Student: The target is the ribonuclease P protein component from an unclassified member of the Verrucomicrobiota; the stretch shown may be one domain of it.
Target sequence: MIGDPGAVESRGSAARPDIGLPRARRLTRTSGFQEAYGQGRKFVGRYMVLFLRNGPDAALRLGVVTSRKVGGAVARNRARRRIREVFRHARPDLTGAEDVVLVARAARREPSLDELRADFLALADRAGLRSATP
Starting nanobody, numbered sequentially: QVKLQESGGGLVQPGESLTLSCAVSVRISDLHSVGWYRQAPGKQREMVASINRRGNTRYLDSVKGRFTVSRDNTKNTVKLQMNSLKPEDTAIYYCNALRISDDFSGKYWGQGTQVTVSS

Folding the sequences together gives this model.
Amino acid sequence: MIGDPGAVESRGSAARPDIGLPRARRLTRTSGFQEAYGQGRKFVGRYMVLFLRNGPDAALRLGVVTSRKVGGAVARNRARRRIREVFRHARPDLTGAEDVVLVARAARREPSLDELRADFLALADRAGLRSATP
Amino acid sequence: QVKLQESGGGLVQPGESLTLSCAVSVRISDLHSVGWYRQAPGKQREMVASINRRGNTRYLDSVKGRFTVSRDNTKNTVKLQMNSLKPEDTAIYYCNALRISDDFSGKYWGQGTQVTVSS
Repeated sequence: MIGDPGAVESRGSAARPDIGLPRARRLTRTSGFQEAYGQGRKFVGRYMVLFLRNGPDAALRLGVVTSRKVGGAVARNRARRRIREVFRHARPDLTGAEDVVLVARAARREPSLDELRADFLALADRAGLRSATP
Repeated sequence: QVKLQESGGGLVQPGESLTLSCAVSVRISDLHSVGWYRQAPGKQREMVASINRRGNTRYLDSVKGRFTVSRDNTKNTVKLQMNSLKPEDTAIYYCNALRISDDFSGKYWGQGTQVTVSS
């Protein structure tokens, strides 16, 4: 057993893991999205596309993008909210430090949260954001 | 606010091993992750290994199987065991911490320790 003795961290004390997504944890500047697209580290999933943004200030912040193909403003806001929720719950398990841009894809029907979660986790594994086999 | 101090660098022959150590000024359990980056002359700094709060690890492909990152919460240190060293591993190695809180998300760096593998 190398590393964590386990007993210290199993008590479920307050606010751990931190799953919140306040503004400091979001990638909000247009230049950050442009950097992610230009760096070419793109991973295409069924319901979303994942781009990594590397840089000295990268810190596992999330940007979510929707296109008009997703629908009107209500549909796009809902898609963003659901993708943020999936990322928020996954972040404590991530091992990378890159910022992440997730682009919602249009689908014939709205995927369930479980479908979105599975899609994101597969993308995260391919991108090296989790300690799974690439 | 987070101070990181590396030790253990040096000059070695190919195939030899080194252990890098990093003292961390805050509880490692309060950080999202800790780990190691390296920078060779004329190249960009790249992540070598990281370990997050839950114990999950990530490695650069070229060091997998040779390098192992670990943490000691009792001594508040992060270690990088480097086995089977190659000349291409020559670089300055930096300890790194990622801190994520309500009002901050950012990285902290040590001053670096030189690792040189003779060719």

Tutor: Every structure and binding result we discuss is a model's output; none of it has been measured.

Student: Take N56H+I100V, made on the starting design. N56, in the binding loop CDR2, only grazes the target's D93, T95 and S131. I100, in CDR3, packs on the target's R25, L60 and R91. Is this variant predicted to lose affinity for the target?

Tutor: No, the model expects it to gain affinity, so both replacements are carried forward. H56 now packs on the target's D93, while V100 keeps only R91. The binder's D102 also gains a salt bridge with R91. Histidine can carry some positive charge, which may suit D93, but the two replacements arrive together and neither can be credited alone.

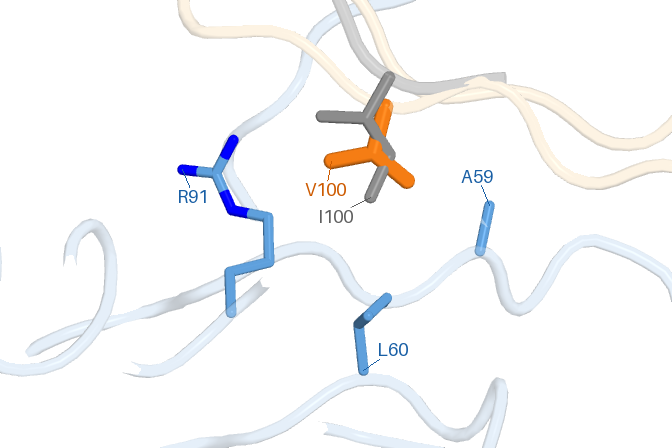
I100V with the old side chain gray, the new one orange and the target's A59, L60 and R91 blue, the old binder laid onto the new pose. These views use one predicted model apiece and draw its polar contacts as dashes; some don't hold up in repeat predictions, and the text doesn't count them.

Student: Next is D103W on that design. D103 sits in CDR3 and comes only loosely near the target's R25. How would you rate the predicted effect: helps, hurts or neutral?

Tutor: It hurts, so D103 stays. W103 finds little beyond a light touch on the target's A24. Over in CDR2, N52 loses its hydrogen bond to the backbone of P92, R54 no longer packs on P92, and H56 swaps D93 for T95. Giving up a negative charge near arginines is a likely cost.

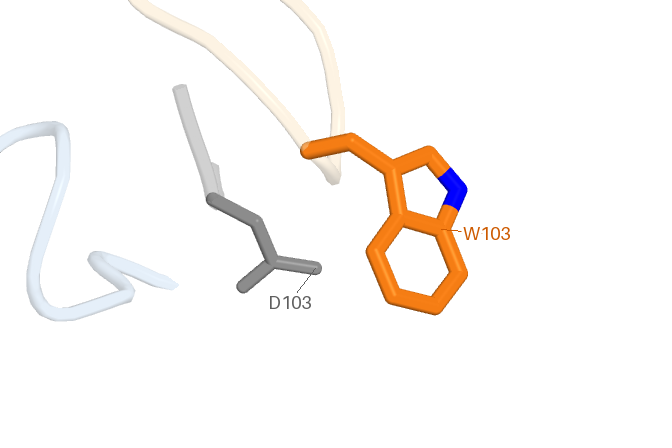
D103W, the old binder laid onto the new pose, with no target residue close enough to be drawn.

Student: Now N52L. N52, in CDR2, hydrogen-bonds through its side chain to the backbone of the target's P92 and L94. Does the model have this variant binding less well than the best design so far?

Tutor: Yes, far less well, and N52 is kept. L52 packs on the target's T95, the whole pose shifts, and R54 and H56 both come off D93. The probable reason is polarity: leucine's side chain cannot make asparagine's hydrogen bonds.

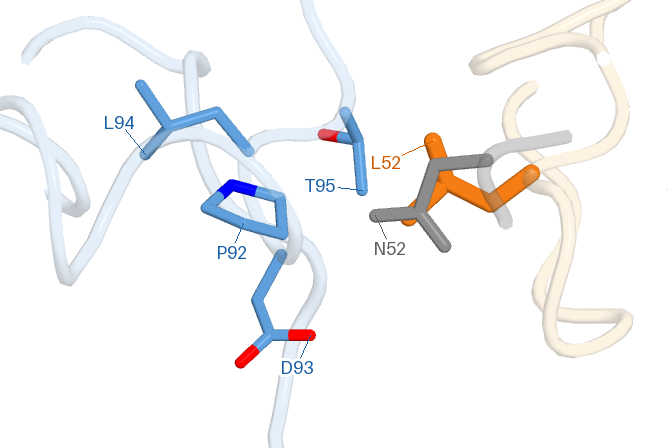
N52L beside the target's P92, D93, L94 and T95.

Student: What about R58L+F104W+G106E? R58, in CDR2, packs on the target's T95 and G96 and forms a salt bridge with E98, but lies near the like-charged R41. In CDR3, F104 and G106 merely brush L21 and A59. Is the variant predicted to bind more tightly than the best design so far?

Tutor: Yes, more tightly, and all three replacements are carried forward. L58 only skims G96, and E106 only skims P17. W104 does more: it packs on the target's R23 and R25, and its backbone hydrogen-bonds to R91. A broad aromatic ring can lie well against arginine side chains, though the gain belongs to the trio, not to any one member.

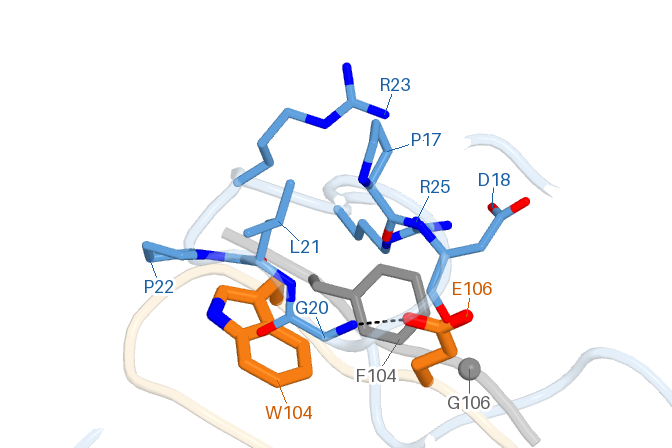
F104W and G106E near the target's P17, D18, G20, L21, P22, R23 and R25.

Student: Consider H32I+S105D. H32, in CDR1, packs on the target's L60 and P92 and hydrogen-bonds to the backbone of R91 and L94. S105, in CDR3, packs on A59 and hydrogen-bonds to its backbone and to R91. Would this variant be expected to hurt the binder's grip?

Tutor: Yes, it should weaken binding greatly, so neither replacement is kept. The model gives no trustworthy placement, so new contacts can't be described. Isoleucine's side chain cannot hydrogen-bond as histidine's does, which may contribute, but the pair leaves the blame unassigned.

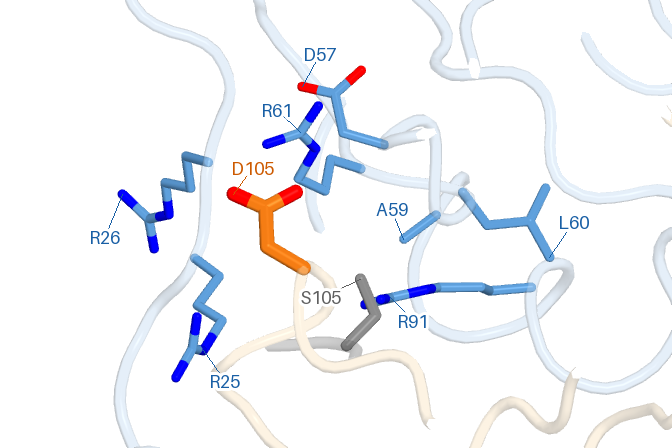
S105D laid onto the earlier design's pose, with the target's R25, R26, D57, A59, L60, R61 and R91.

Student: Then S105Y alone, replacing that same serine against A59 and R91. How would you characterise the predicted binding outcome?

Tutor: Badly impaired binding; S105 remains. Again the model cannot settle on a pose, so the contacts are silent. Tyrosine is much larger than serine, and crowding is a reasonable guess.

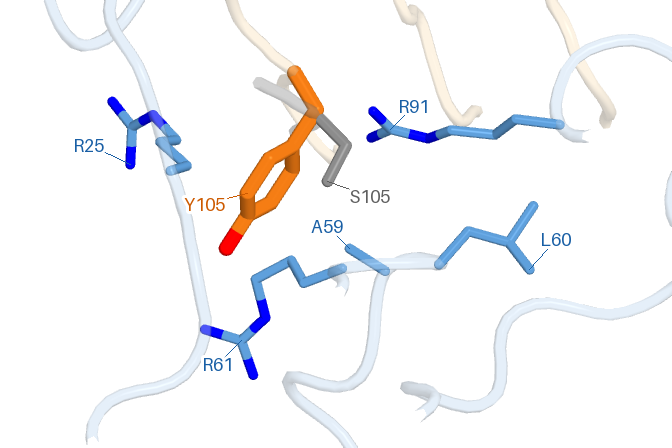
S105Y laid onto the earlier design's pose, with the target's R25, A59, L60, R61 and R91.

Student: Next, H32F. The histidine packs on the target's L60 and P92 and hydrogen-bonds to the backbone of R91 and L94. Does the variant lose predicted affinity?

Tutor: Yes, a great deal, and H32 stays. F32 still packs on L60 and P92, and adds L94, but both hydrogen bonds are gone. The pose shifts, R54 leaves D93 and L98 leaves L60. Phenylalanine keeps the ring but not the polar side chain, which probably matters here.

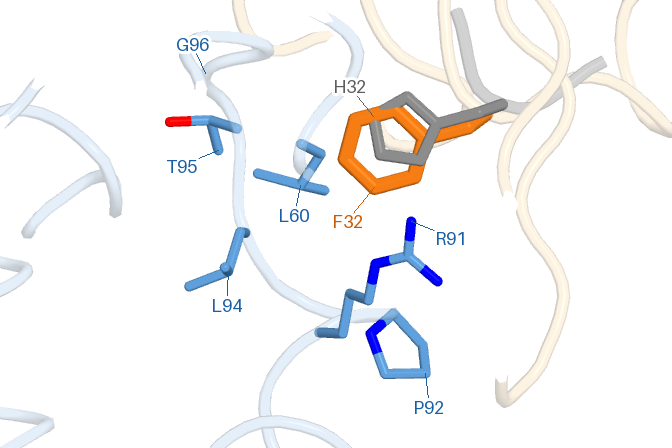
H32F beside the target's L60, R91, P92, L94, T95 and G96.

Student: L98V+W104Y changes two CDR3 residues. L98 packs on the target's A59, L60 and A97; W104 packs on R23 and R25, with a backbone hydrogen bond to R91. Helps, hurts or neutral, by prediction?

Tutor: Hurts, severely, so both originals stay. No reliable pose emerges. Both new side chains are smaller and may fill their sites less fully, but the test cannot say which one matters.

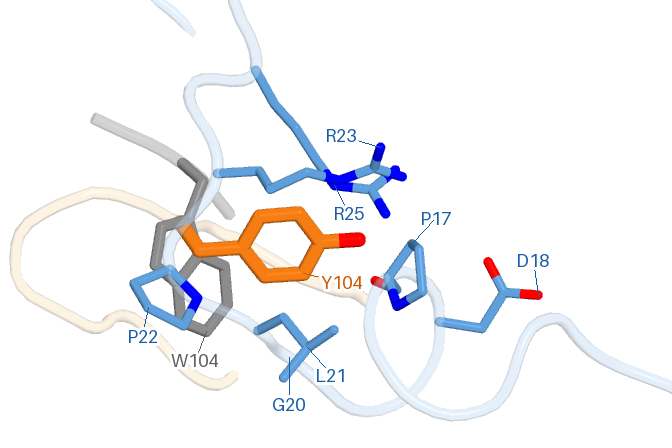
W104Y laid onto the earlier design's pose, with the target's P17, D18, G20, L21, P22, R23 and R25.

Student: Try S105Q, at the CDR3 serine that packs on A59 and hydrogen-bonds to its backbone and to R91. Is it predicted to bind less well than the best design so far?

Tutor: Yes, far less well; S105 is retained. Oddly, Q105 makes plenty of contacts: it packs on the target's A24, A59 and R61 and hydrogen-bonds to R91 and to the backbone of A24 and R25. Yet the pose shifts and W104 comes off R25. The contacts don't fully explain so large a loss, though glutamine's extra size may force the shift.

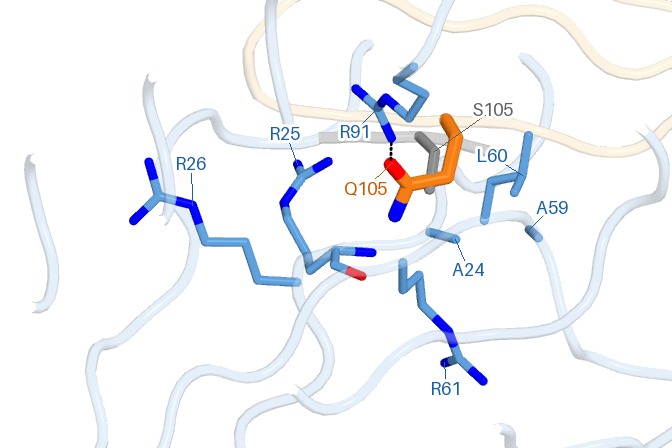
S105Q among the target's A24, R25, R26, A59, L60, R61 and R91.

Student: And S105G, which removes that serine's side chain altogether? Does the model have it binding more tightly than the best design so far?

Tutor: Yes, more tightly, and G105 is carried forward. Its backbone pairs with that of the target's R25. The pose shifts: H32 now also packs on R91, while N52 and R54 regain their contacts with P92. In exchange, D102 loses its salt bridge with R88. Small size is the likely advantage, since the bulkier Y and Q both do badly here.

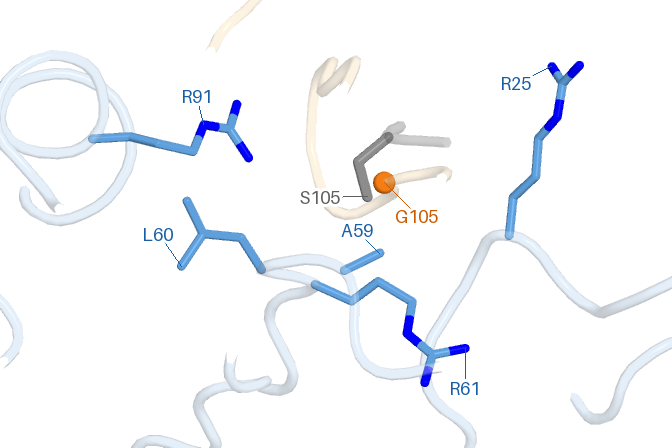
S105G near the target's R25, A59, L60, R61 and R91.

Student: Now H32D. In the new best design, H32 packs on the target's L60, R91 and P92 and hydrogen-bonds to the backbone of L94. Would the variant be expected to weaken the grip?

Tutor: Yes, drastically, so H32 stays. D32 manages only a faint contact with R91. Aspartate is smaller and charged, a poor match for L60 and P92, and the nearby arginine evidently doesn't make up for that in the model.

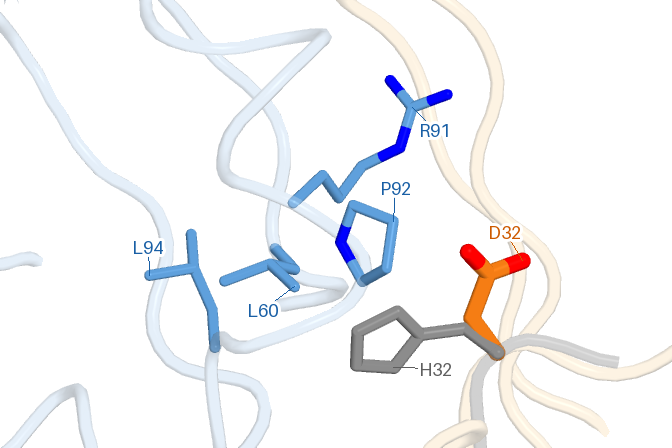
H32D beside the target's L60, R91, P92 and L94.

Student: L58Y replaces the CDR2 leucine that packs on the target's T95. What is the predicted binding outcome?

Tutor: Essentially unchanged binding. The best design so far keeps L58. Y58 touches T95 only lightly, so this position seems to contribute little either way.

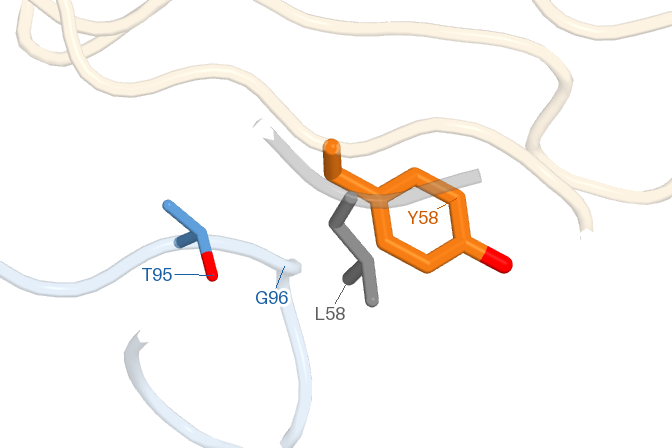
L58Y near the target's T95 and G96.

Student: W104D, then. This CDR3 tryptophan now packs on the target's R25 and R26. Is affinity predicted to drop?

Tutor: No, it is roughly preserved, though W104 remains in the best design. D104 packs on R26 and its backbone hydrogen-bonds to R91, while G105 loses its backbone pairing with R25. A negative charge among arginines may offset the lost aromatic surface.

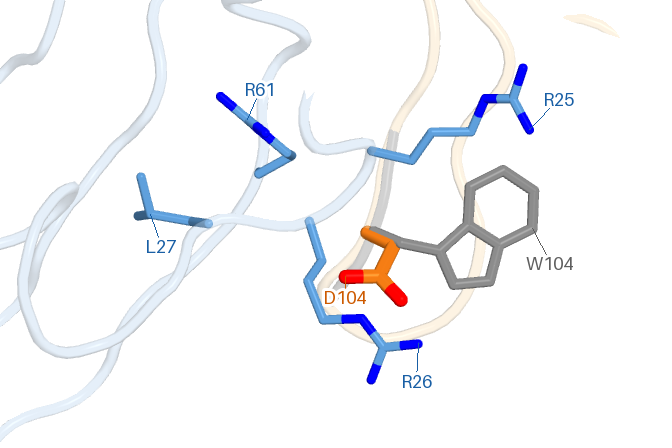
W104D beside the target's R25, R26, L27 and R61.

Student: R54H is in CDR2, where R54 packs on the target's P92 and forms a salt bridge with D93. Helps, hurts or neutral in the model?

Tutor: Hurts, and by a wide margin; R54 stays. H54 still packs on P92 and hydrogen-bonds to D93, and K107 gains packing on A58. What disappears is the salt bridge, probably because histidine is shorter and less reliably charged.

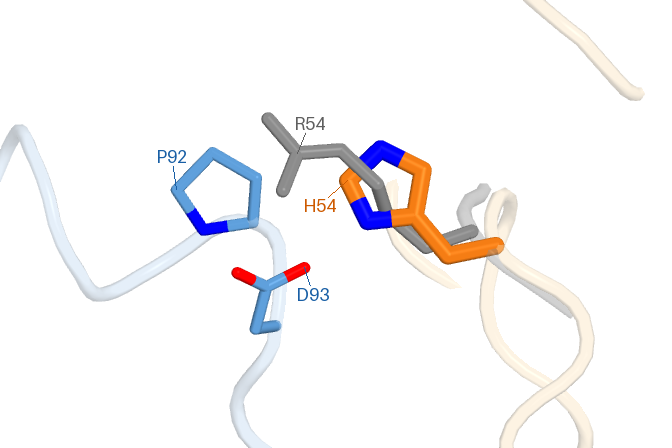
R54H beside the target's P92 and D93.

Student: D102I is in CDR3. The backbone of D102 hydrogen-bonds to the target's R88 and R91. Is the variant predicted to bind less well than the best design so far?

Tutor: Yes, less well, so D102 is kept. I102 packs on R84 and R88 and keeps the backbone bond to R91. Its neighbour D103, however, loses its salt bridges with R84 and R88 and its backbone pairing with L62. Swapping an acid for a greasy side chain among arginines is a plausible cause.

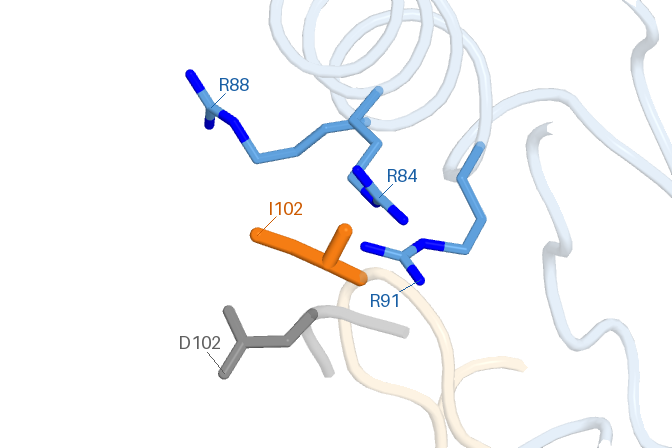
D102I among the target's R84, R88 and R91.

Student: N52D+H56T+G105Q touches two loops. N52 hydrogen-bonds to the backbone of the target's P92 and L94; H56 packs on D93 and hydrogen-bonds to its backbone; G105 pairs backbone to backbone with R25. Does the model expect tighter binding?

Tutor: No, far weaker, and none of the three is kept. There is no dependable pose to read. D52 would bring a negative charge towards D93, and Q105 restores bulk where Q did badly before, but the blame can't be divided.

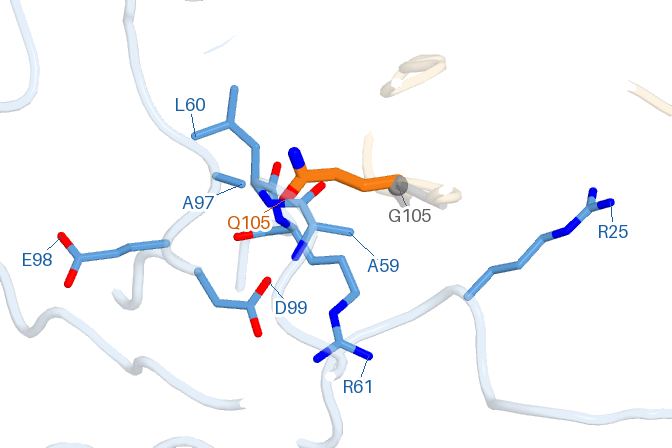
G105Q laid onto the earlier design's pose, with the target's R25, A59, L60, R61, A97, E98 and D99.

Student: D103E keeps the charge. D103 packs on the target's L62, pairs with its backbone, and forms salt bridges with R84 and R88. Would the longer acid be expected to hurt the grip?

Tutor: Yes, it should weaken binding, so D103 stays. E103 keeps the L62 contacts and the R84 salt bridge, and also packs on R84, but loses R88. The extra length probably fits the pair of arginines less well.

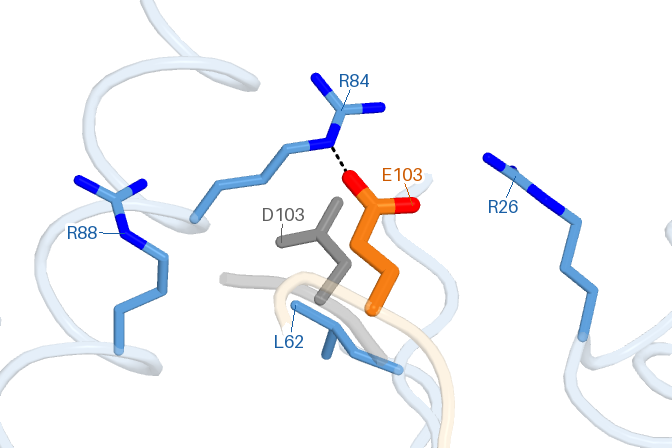
D103E beside the target's R26, L62, R84 and R88.

Student: What of V100L+W104E? V100 packs on the target's R91, and W104 on R25 and R26. What binding outcome is predicted?

Tutor: Strongly impaired binding, and both originals stay. L100 packs on L60 and R91; E104 packs on R25, with a backbone bond to R91. But the pose shifts, H32 leaves R91, and N52 and R54 lose P92. W104D alone is neutral, which hints at L100, whose larger side chain may be hard to fit. Glutamate is not aspartate, though, so the cause stays open.

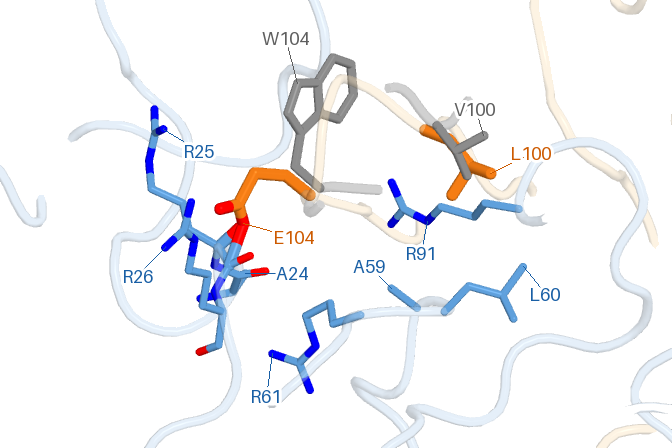
V100L and W104E near the target's A24, R25, R26, A59, L60, R61 and R91.

Student: Which design does that leave on top?

Tutor: The one with N56H, I100V, R58L, F104W, S105G and G106E, predicted to bind far better than the start.
Final design: QVKLQESGGGLVQPGESLTLSCAVSVRISDLHSVGWYRQAPGKQREMVASINRRGHTLYLDSVKGRFTVSRDNTKNTVKLQMNSLKPEDTAIYYCNALRVSDDWGEKYWGQGTQVTVSS

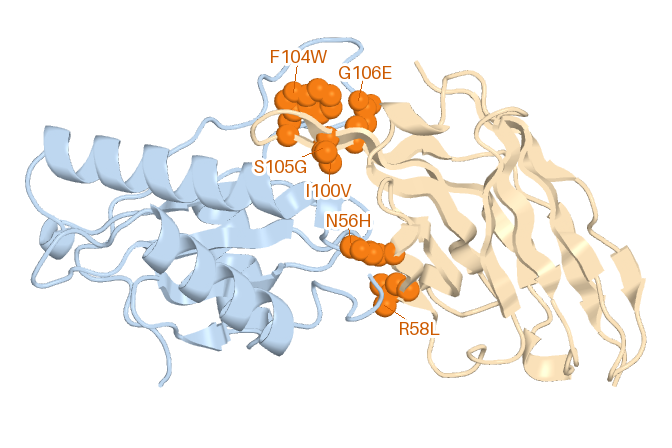
The whole final complex, target pale blue and binder pale orange, with the side chains that differ from the start as orange spheres.

Student: So what does this target want from a binder?

Tutor: The predictions favor polar and positively charged side chains against the target's P92–T95 stretch. At 52, keep asparagine for its bonds to the backbone; leucine fails there. At 54, keep arginine for its salt bridge with D93, since histidine falls well short. At 32, histidine both packs and hydrogen-bonds, and F and D each lose one or both of those abilities.

Against the target's arginines, R84, R88 and R91, they favor acids in CDR3. Keep aspartate at 103, where tryptophan and even glutamate do worse, and at 102, where isoleucine does.

Position 105 wants almost no side chain: glycine beats serine, while Y and Q alone are far worse. Position 58 is forgiving between L and Y, and 104 accepts W or D.

Some lessons stay tentative because the replacements came in groups: histidine at 56, valine at 100, leucine at 98 and glutamate at 106 all belong to the best design, but none is proven by itself. Above all, avoid bulk at 105, greasy side chains where hydrogen bonds or charges do the work, and judging a variant by how many contacts it makes: Q105 makes many and is still predicted to bind poorly.